The target was a DUF306 domain-containing protein: MKQRNNYLLLVLTIILFASCTNKETRTIAGNWEVLTVNDLSSFEYPADFFINLETMKIVGFSGCNRFFGSIKTLDNSLVFDKMGGTRKACPDMTSENLFLMAMQEVKSFSFNNENLQLLNENNEVLITLKSIAEEEEEE

The starting binder was a 112-residue nanobody: EVQLVESGGGLVQAGGSLRLSCVASGIEFFIDVQAWYRQPPGNERDWVATIHKILKAYADSVKGRFTVSRDNAKNTLYLQMNSLEPEDTATYYCWDHKRRIWGQGTLVTVSS

Computed backbone of the complex, before any changes:
Amino acid sequence: MKQRNNYLLLVLTIILFASCTNKETRTIAGNWEVLTVNDLSSFEYPADFFINLETMKIVGFSGCNRFFGSIKTLDNSLVFDKMGGTRKACPDMTSENLFLMAMQEVKSFSFNNENLQLLNENNEVLITLKSIAEEEEEE
Amino acid sequence: EVQLVESGGGLVQAGGSLRLSCVASGIEFFIDVQAWYRQPPGNERDWVATIHKILKAYADSVKGRFTVSRDNAKNTLYLQMNSLEPEDTATYYCWDHKRRIWGQGTLVTVSS
């Protein structure tokens, strides 16, 4: 046998690491700012909210009032129920009440790049959200 | 210039019905958010109903009795008011949310 095989044995000891693509696992948990409600994007006071998947609760700001509720979710299904909130009157209640009505129609969600989309039973986009990067990663 | 003109108000007995109209000029309704508000005598203006595309929302006090709708071909917003109560007495205003414009208002009086 020719000695050529010694270099092949050295080469064969090179471990080929198949780099696993680190897929970022996206979650609906955390803080969200409302970008659109049924294509309406002009808000004087944008709604925002926090989803806690450990308690299955949502709390937030709907444009005039604070609101809260419960979450039911499995896979991509998402339903908000037991919704309540403060009852302050503001001169403009139109956007807040549109947002709160849209939330009641949500049946599922999907991600579109960085944005979270909340969908009705016909898979039409009701609400588009962007993540708010704040101090939510505590323990 | 953009204008909103309400009509259809008047005097009605409790339990009766009225349909309010709001005709817009200089704008197109079908892509925007419109609302009805009302101002009871001596009180602040209160939200009544909102319409945007497939979504309609109502104040609790009118839910099940009032219906908001649009006819985009006529550029007209409607409020159908059924089972009227004396507490519904107010001046009713049309609101275009995008342009922040009020109409002149139409008075509804519901007698006992």

The site combined a helical stretch of the target, between Met93 and Glu105, with loop residues around Asn38 to Phe43 and Arg87 to Asp92, plus Leu126 on a strand. Numbering runs sequentially along each chain and follows no antibody scheme.

All structures and outcomes here were computed, and none was measured in a lab. The starting nanobody could not be placed on the target with confidence.

## Mutant 1: K53P

Proline replaced the binder's Lys53 in CDR2, whose contacts were unknown. The call for K53P was that predicted binding went down. The placement stayed uncertain, so no contact explained the loss, though proline may have restricted the loop's shape.

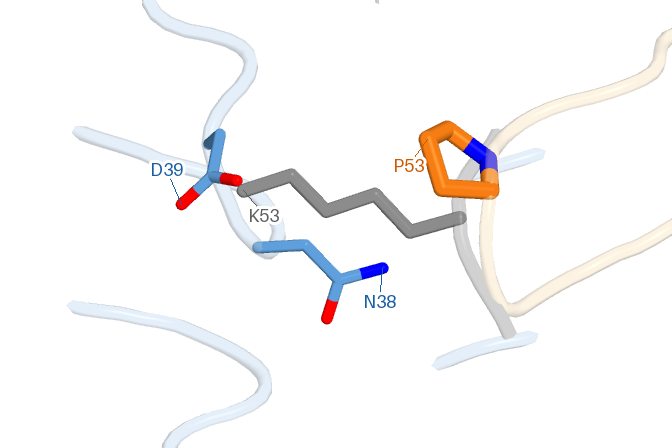
K53P near target Asn38 and Asp39, with the old side chain in gray, the new one in orange and target residues in blue. Dashes in these pictures mark polar contacts in a single prediction; the text follows the consensus of the predictions, so the two can differ.

## Mutant 2: K56A

Lys56, another CDR2 residue with no established partner, was shortened to alanine. After K56A, the binder was predicted to bind more loosely. No reliable complex emerged to show why.

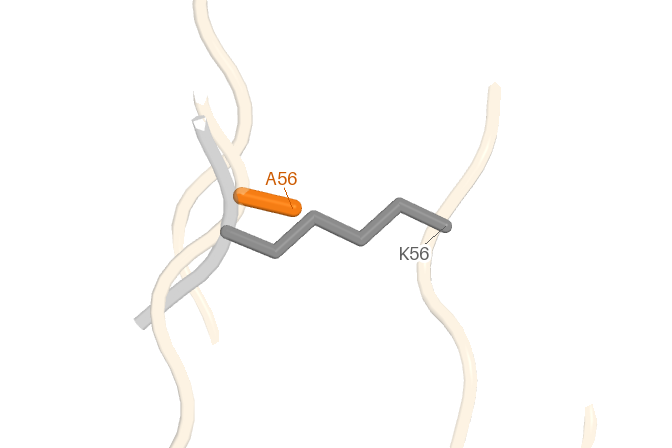
K56A, with no target residue close enough to be drawn.

## Mutant 3: H97K

In CDR3, His97 had no known contacts when it was changed to lysine. Under H97K, the modelled interaction was disfavoured. The binder's position remained unresolved, leaving the cause open.

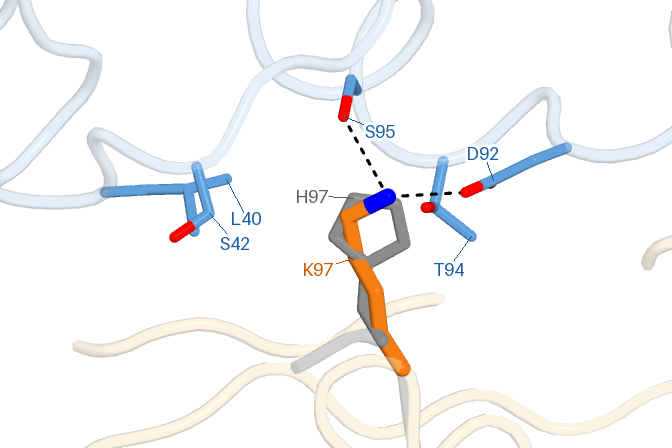
H97K with target Leu40, Ser42, Asp92, Thr94 and Ser95.

## Mutant 4: A35K

The small Ala35 of CDR1, also without a defined partner, became lysine. Predicted binding suffered. A long, charged side chain may have been hard to accommodate, but there was no dependable interface to check this against.

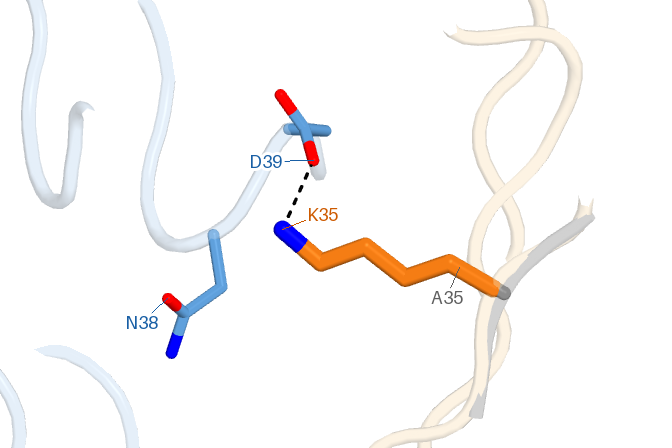
A35K with target Asn38 and Asp39, the old binder laid onto the new pose.

## Mutant 5: W95S

Serine replaced Trp95 in CDR3, whose role was still unknown. The computed verdict on W95S was that binding fell. The mutant had no clear placement, so the loss of a broad aromatic surface was only a possible cause.

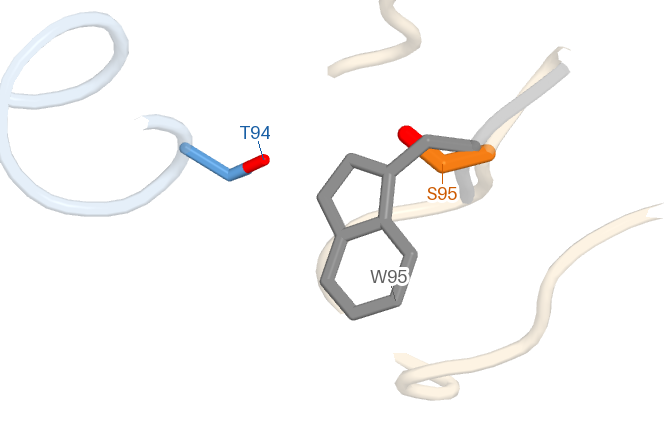
W95S with target Thr94, the old binder laid onto the new pose.

## Mutant 6: H97R

The binder's His97, still without assigned contacts, became arginine. After H97R, the nanobody was expected to bind about as before. Neither version docked convincingly, so the tie said little about how well arginine fitted.

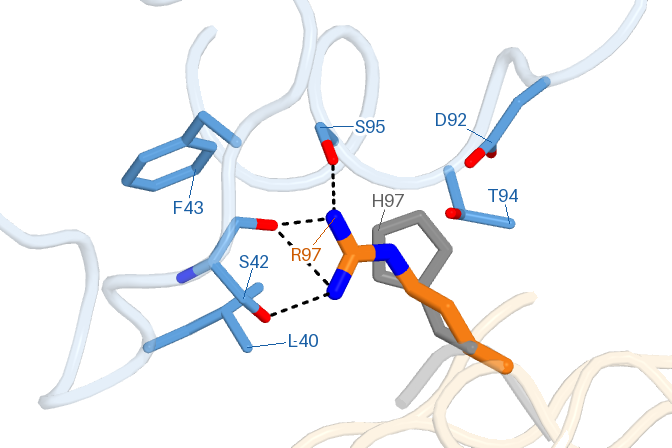
H97R with target Leu40, Ser42, Phe43, Asp92, Thr94 and Ser95.

## Mutant 7: T50I

Thr50 in CDR2, its partners unknown, lost its hydroxyl in a change to the larger isoleucine. Under T50I, interaction with the target was predicted to be disfavoured. The complex was too uncertain to supply a reason, and the starting nanobody remained the best design so far.

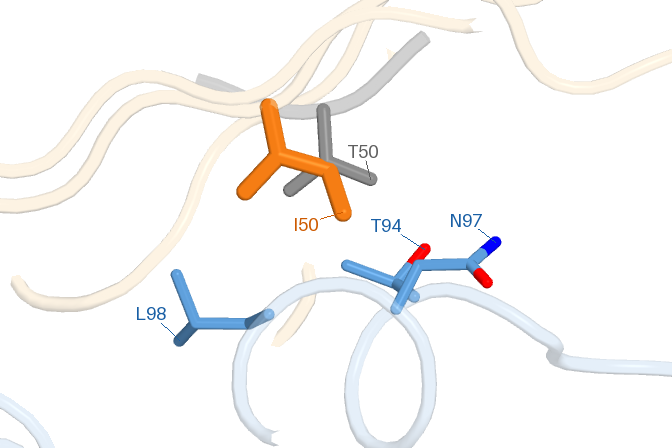
T50I with target Thr94, Asn97 and Leu98.

## Mutant 8: H52W

Tryptophan replaced His52, a CDR2 residue with no established contacts. With H52W, predicted binding improved greatly, and this became the best design so far.

The binder now took a well-defined position, with Trp52 lying against target Asn38, Leu98, Met101, Ala102 and Glu105. Leu98, Met101 and Ala102 formed a nonpolar patch on one face of the helix. The large indole probably covered it better than the smaller, more polar histidine could.

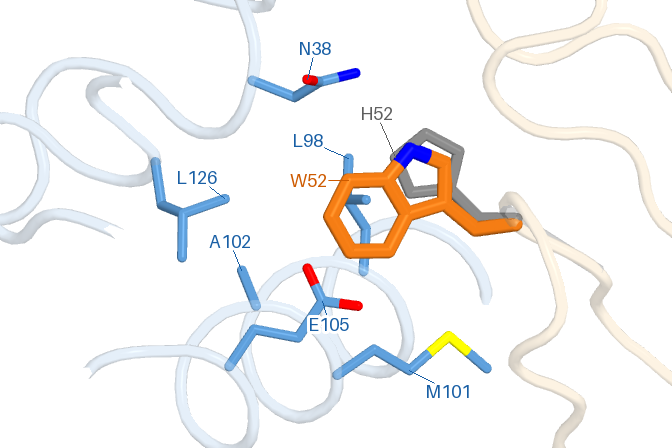
H52W with target Asn38, Leu98, Met101, Ala102, Glu105 and Leu126, the old binder laid onto the new pose.

## Mutant 9: K56S

In the H52W design, Lys56 only grazed target Met101, and it was changed to serine. The call for K56S was that predicted binding stayed flat, so lysine was retained.

Ser56 also just brushed Met101, while the binder's Ala35 gained a contact with target Thr94. Position 56 seemed peripheral in this complex, which left the earlier loss with alanine unexplained.

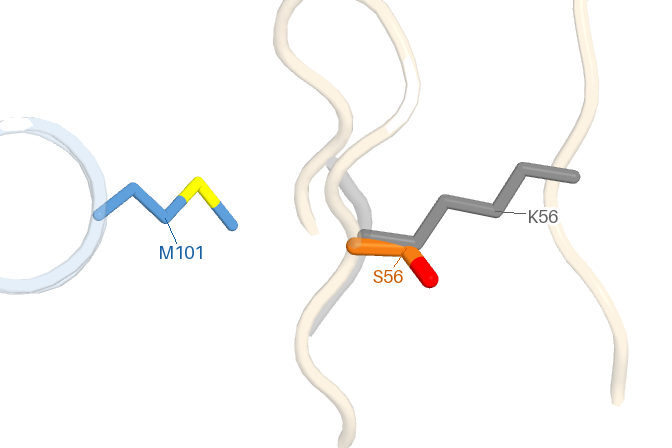
K56S with target Met101.

## Mutant 10: H97K

Lysine again replaced the binder's His97, which now rested against target Thr94 and Ser95 and hydrogen-bonded to Ser95. After H97K, the binder was predicted to bind far more loosely, and histidine stayed.

The mutant lost its defined placement. A flexible lysine probably could not reproduce the ring's combination of flat packing and directional hydrogen bonding. Arginine's earlier tie had come with no settled interface to disrupt.

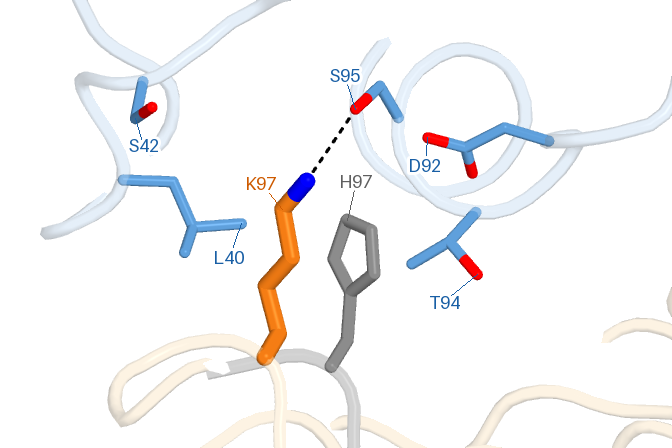
H97K with target Leu40, Ser42, Asp92, Thr94 and Ser95.

## Mutant 11: R100K

Arg100 in CDR3, in faint contact with target Ser42, became lysine. Under R100K, the modelled interaction was essentially unaffected, and the substitution was not carried forward.

Lys100 made no consistent contact with the target. The swap preserved the positive charge, and the lost contact was probably too marginal to matter.

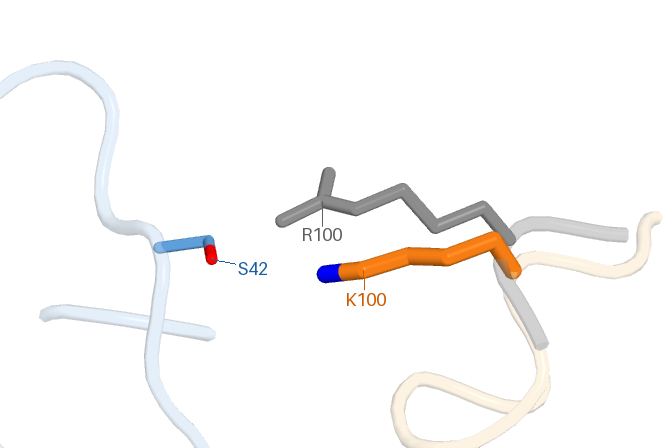
R100K with target Ser42.

## Mutant 12: K98R

Lys98 in CDR3 leaned on target Leu40 and was replaced by arginine. Predicted binding improved, making H52W/K98R the best design so far.

Arg98 kept the Leu40 contact and added a hydrogen bond to the backbone of target Asn38. The binder's His97 and Arg100 also came to rest on target Phe43. Arginine's longer reach and extra hydrogen-bond donors may have helped seat CDR3 against this loop.

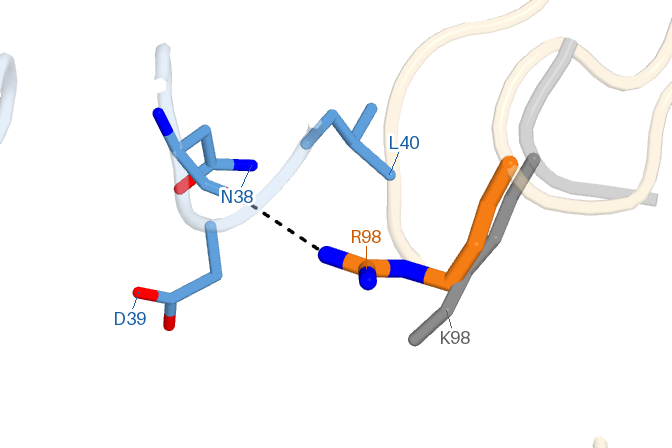
K98R with target Asn38, Asp39 and Leu40.

## Mutant 13: V33G

Val33 in CDR1 sat against target Leu98, and glycine removed its side chain. The computed verdict on V33G was that binding dropped sharply, so valine was kept.

The binder could no longer be placed reliably. The substitution probably left a gap beside the same leucine that Trp52 touched, and it may also have loosened CDR1.

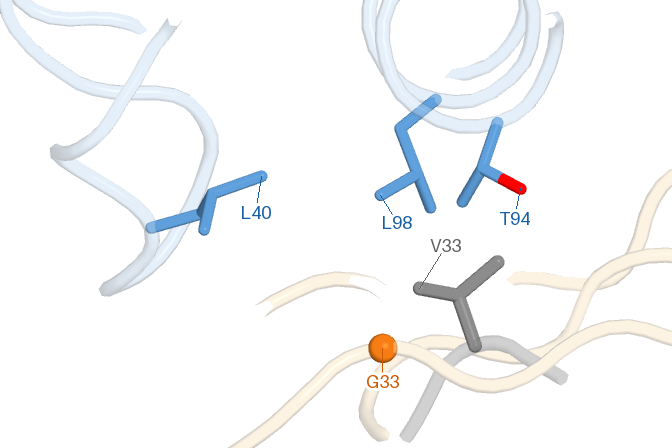
V33G with target Leu40, Thr94 and Leu98.

## Mutant 14: L55Y

Tyrosine replaced Leu55 in CDR2, which touched target Met101 and Glu105. After L55Y, the binder was predicted to bind more tightly, and H52W/L55Y/K98R became the best design so far.

Tyr55 kept both contacts, reached target Gln104 and hydrogen-bonded to Glu105. The binder's Lys53 also gained a contact with Glu105. Tyrosine likely suited this boundary between nonpolar and polar surface, offering a ring to the methionine and a hydroxyl to the glutamate.

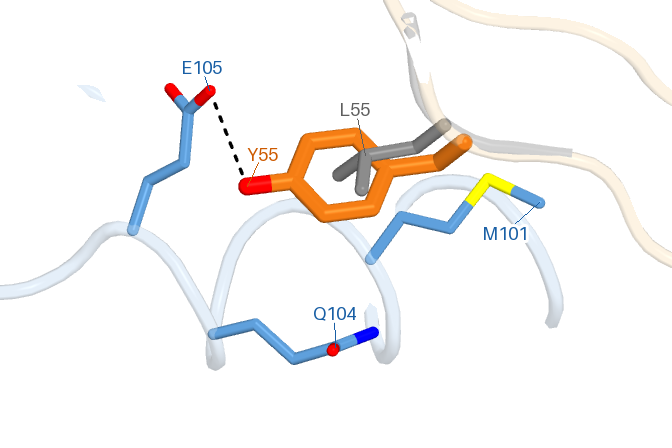
L55Y with target Met101, Gln104 and Glu105.

## Mutant 15: T50Y

The binder's Thr50, which lay against target Asn97 and Met101 and hydrogen-bonded to Asn97, became tyrosine. Under T50Y, the predicted interaction was strongly disfavoured, and the substitution was dropped.

No trustworthy complex remained. The bulky ring probably crowded the helix and broke the bond to Asn97. Together with the earlier loss from isoleucine, this suggested a preference for a small, polar side chain.

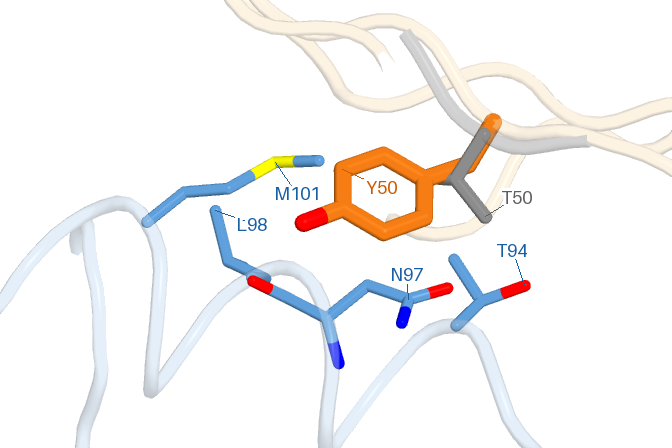
T50Y with target Thr94, Asn97, Leu98 and Met101, the mutant laid onto the earlier design's pose.

## The final design

The best design overall was H52W/L55Y/K98R, with a confidently modelled interface and far better predicted binding than the start.

Its sequence was: EVQLVESGGGLVQAGGSLRLSCVASGIEFFIDVQAWYRQPPGNERDWVATIWKIYKAYADSVKGRFTVSRDNAKNTLYLQMNSLEPEDTATYYCWDHRRRIWGQGTLVTVSS

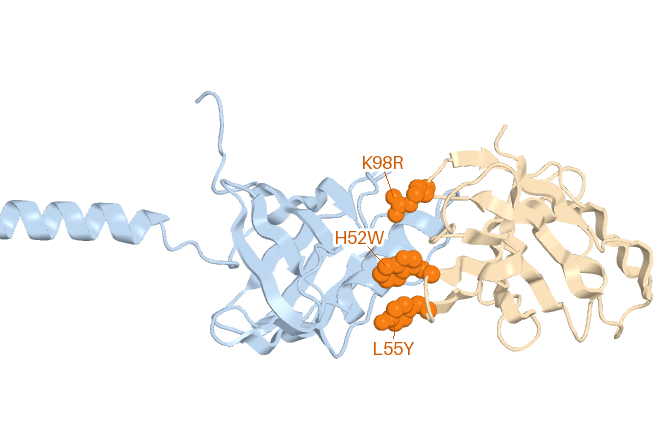
The whole final complex, with the target in pale blue, the binder in pale orange and the side chains that differ from the start as orange spheres.

## What this target wants

Above all, the predictions favoured covering the nonpolar face of the target helix. That meant a large aromatic at binder position 52, over target Leu98, Met101 and Ala102, with the binder's hydrophobic Val33 also against Leu98. At the polar edge, target Glu105 took a hydrogen bond from binder Tyr55 and formed a salt bridge with binder Lys53.

In CDR3, the predictions favoured histidine at 97, against target Phe43, Thr94 and Ser95, and arginine at 98, reaching the backbone of target Asn38. The binder's Trp95 added an aromatic contact with Thr94.

The framework also took part in the final model, though no substitution tested it. Binder Tyr37 hydrogen-bonded to target Thr94, binder Trp47 touched target Met93 and hydrogen-bonded to Asn97, and binder Asp60 formed a salt bridge with target Arg87.

The predictions argued most strongly against adding bulk at binder Thr50, removing the side chain of Val33 and replacing His97 with lysine. A35K, T50I, K53P, K56A and W95S were also disfavoured, though only before the binder had a defined placement.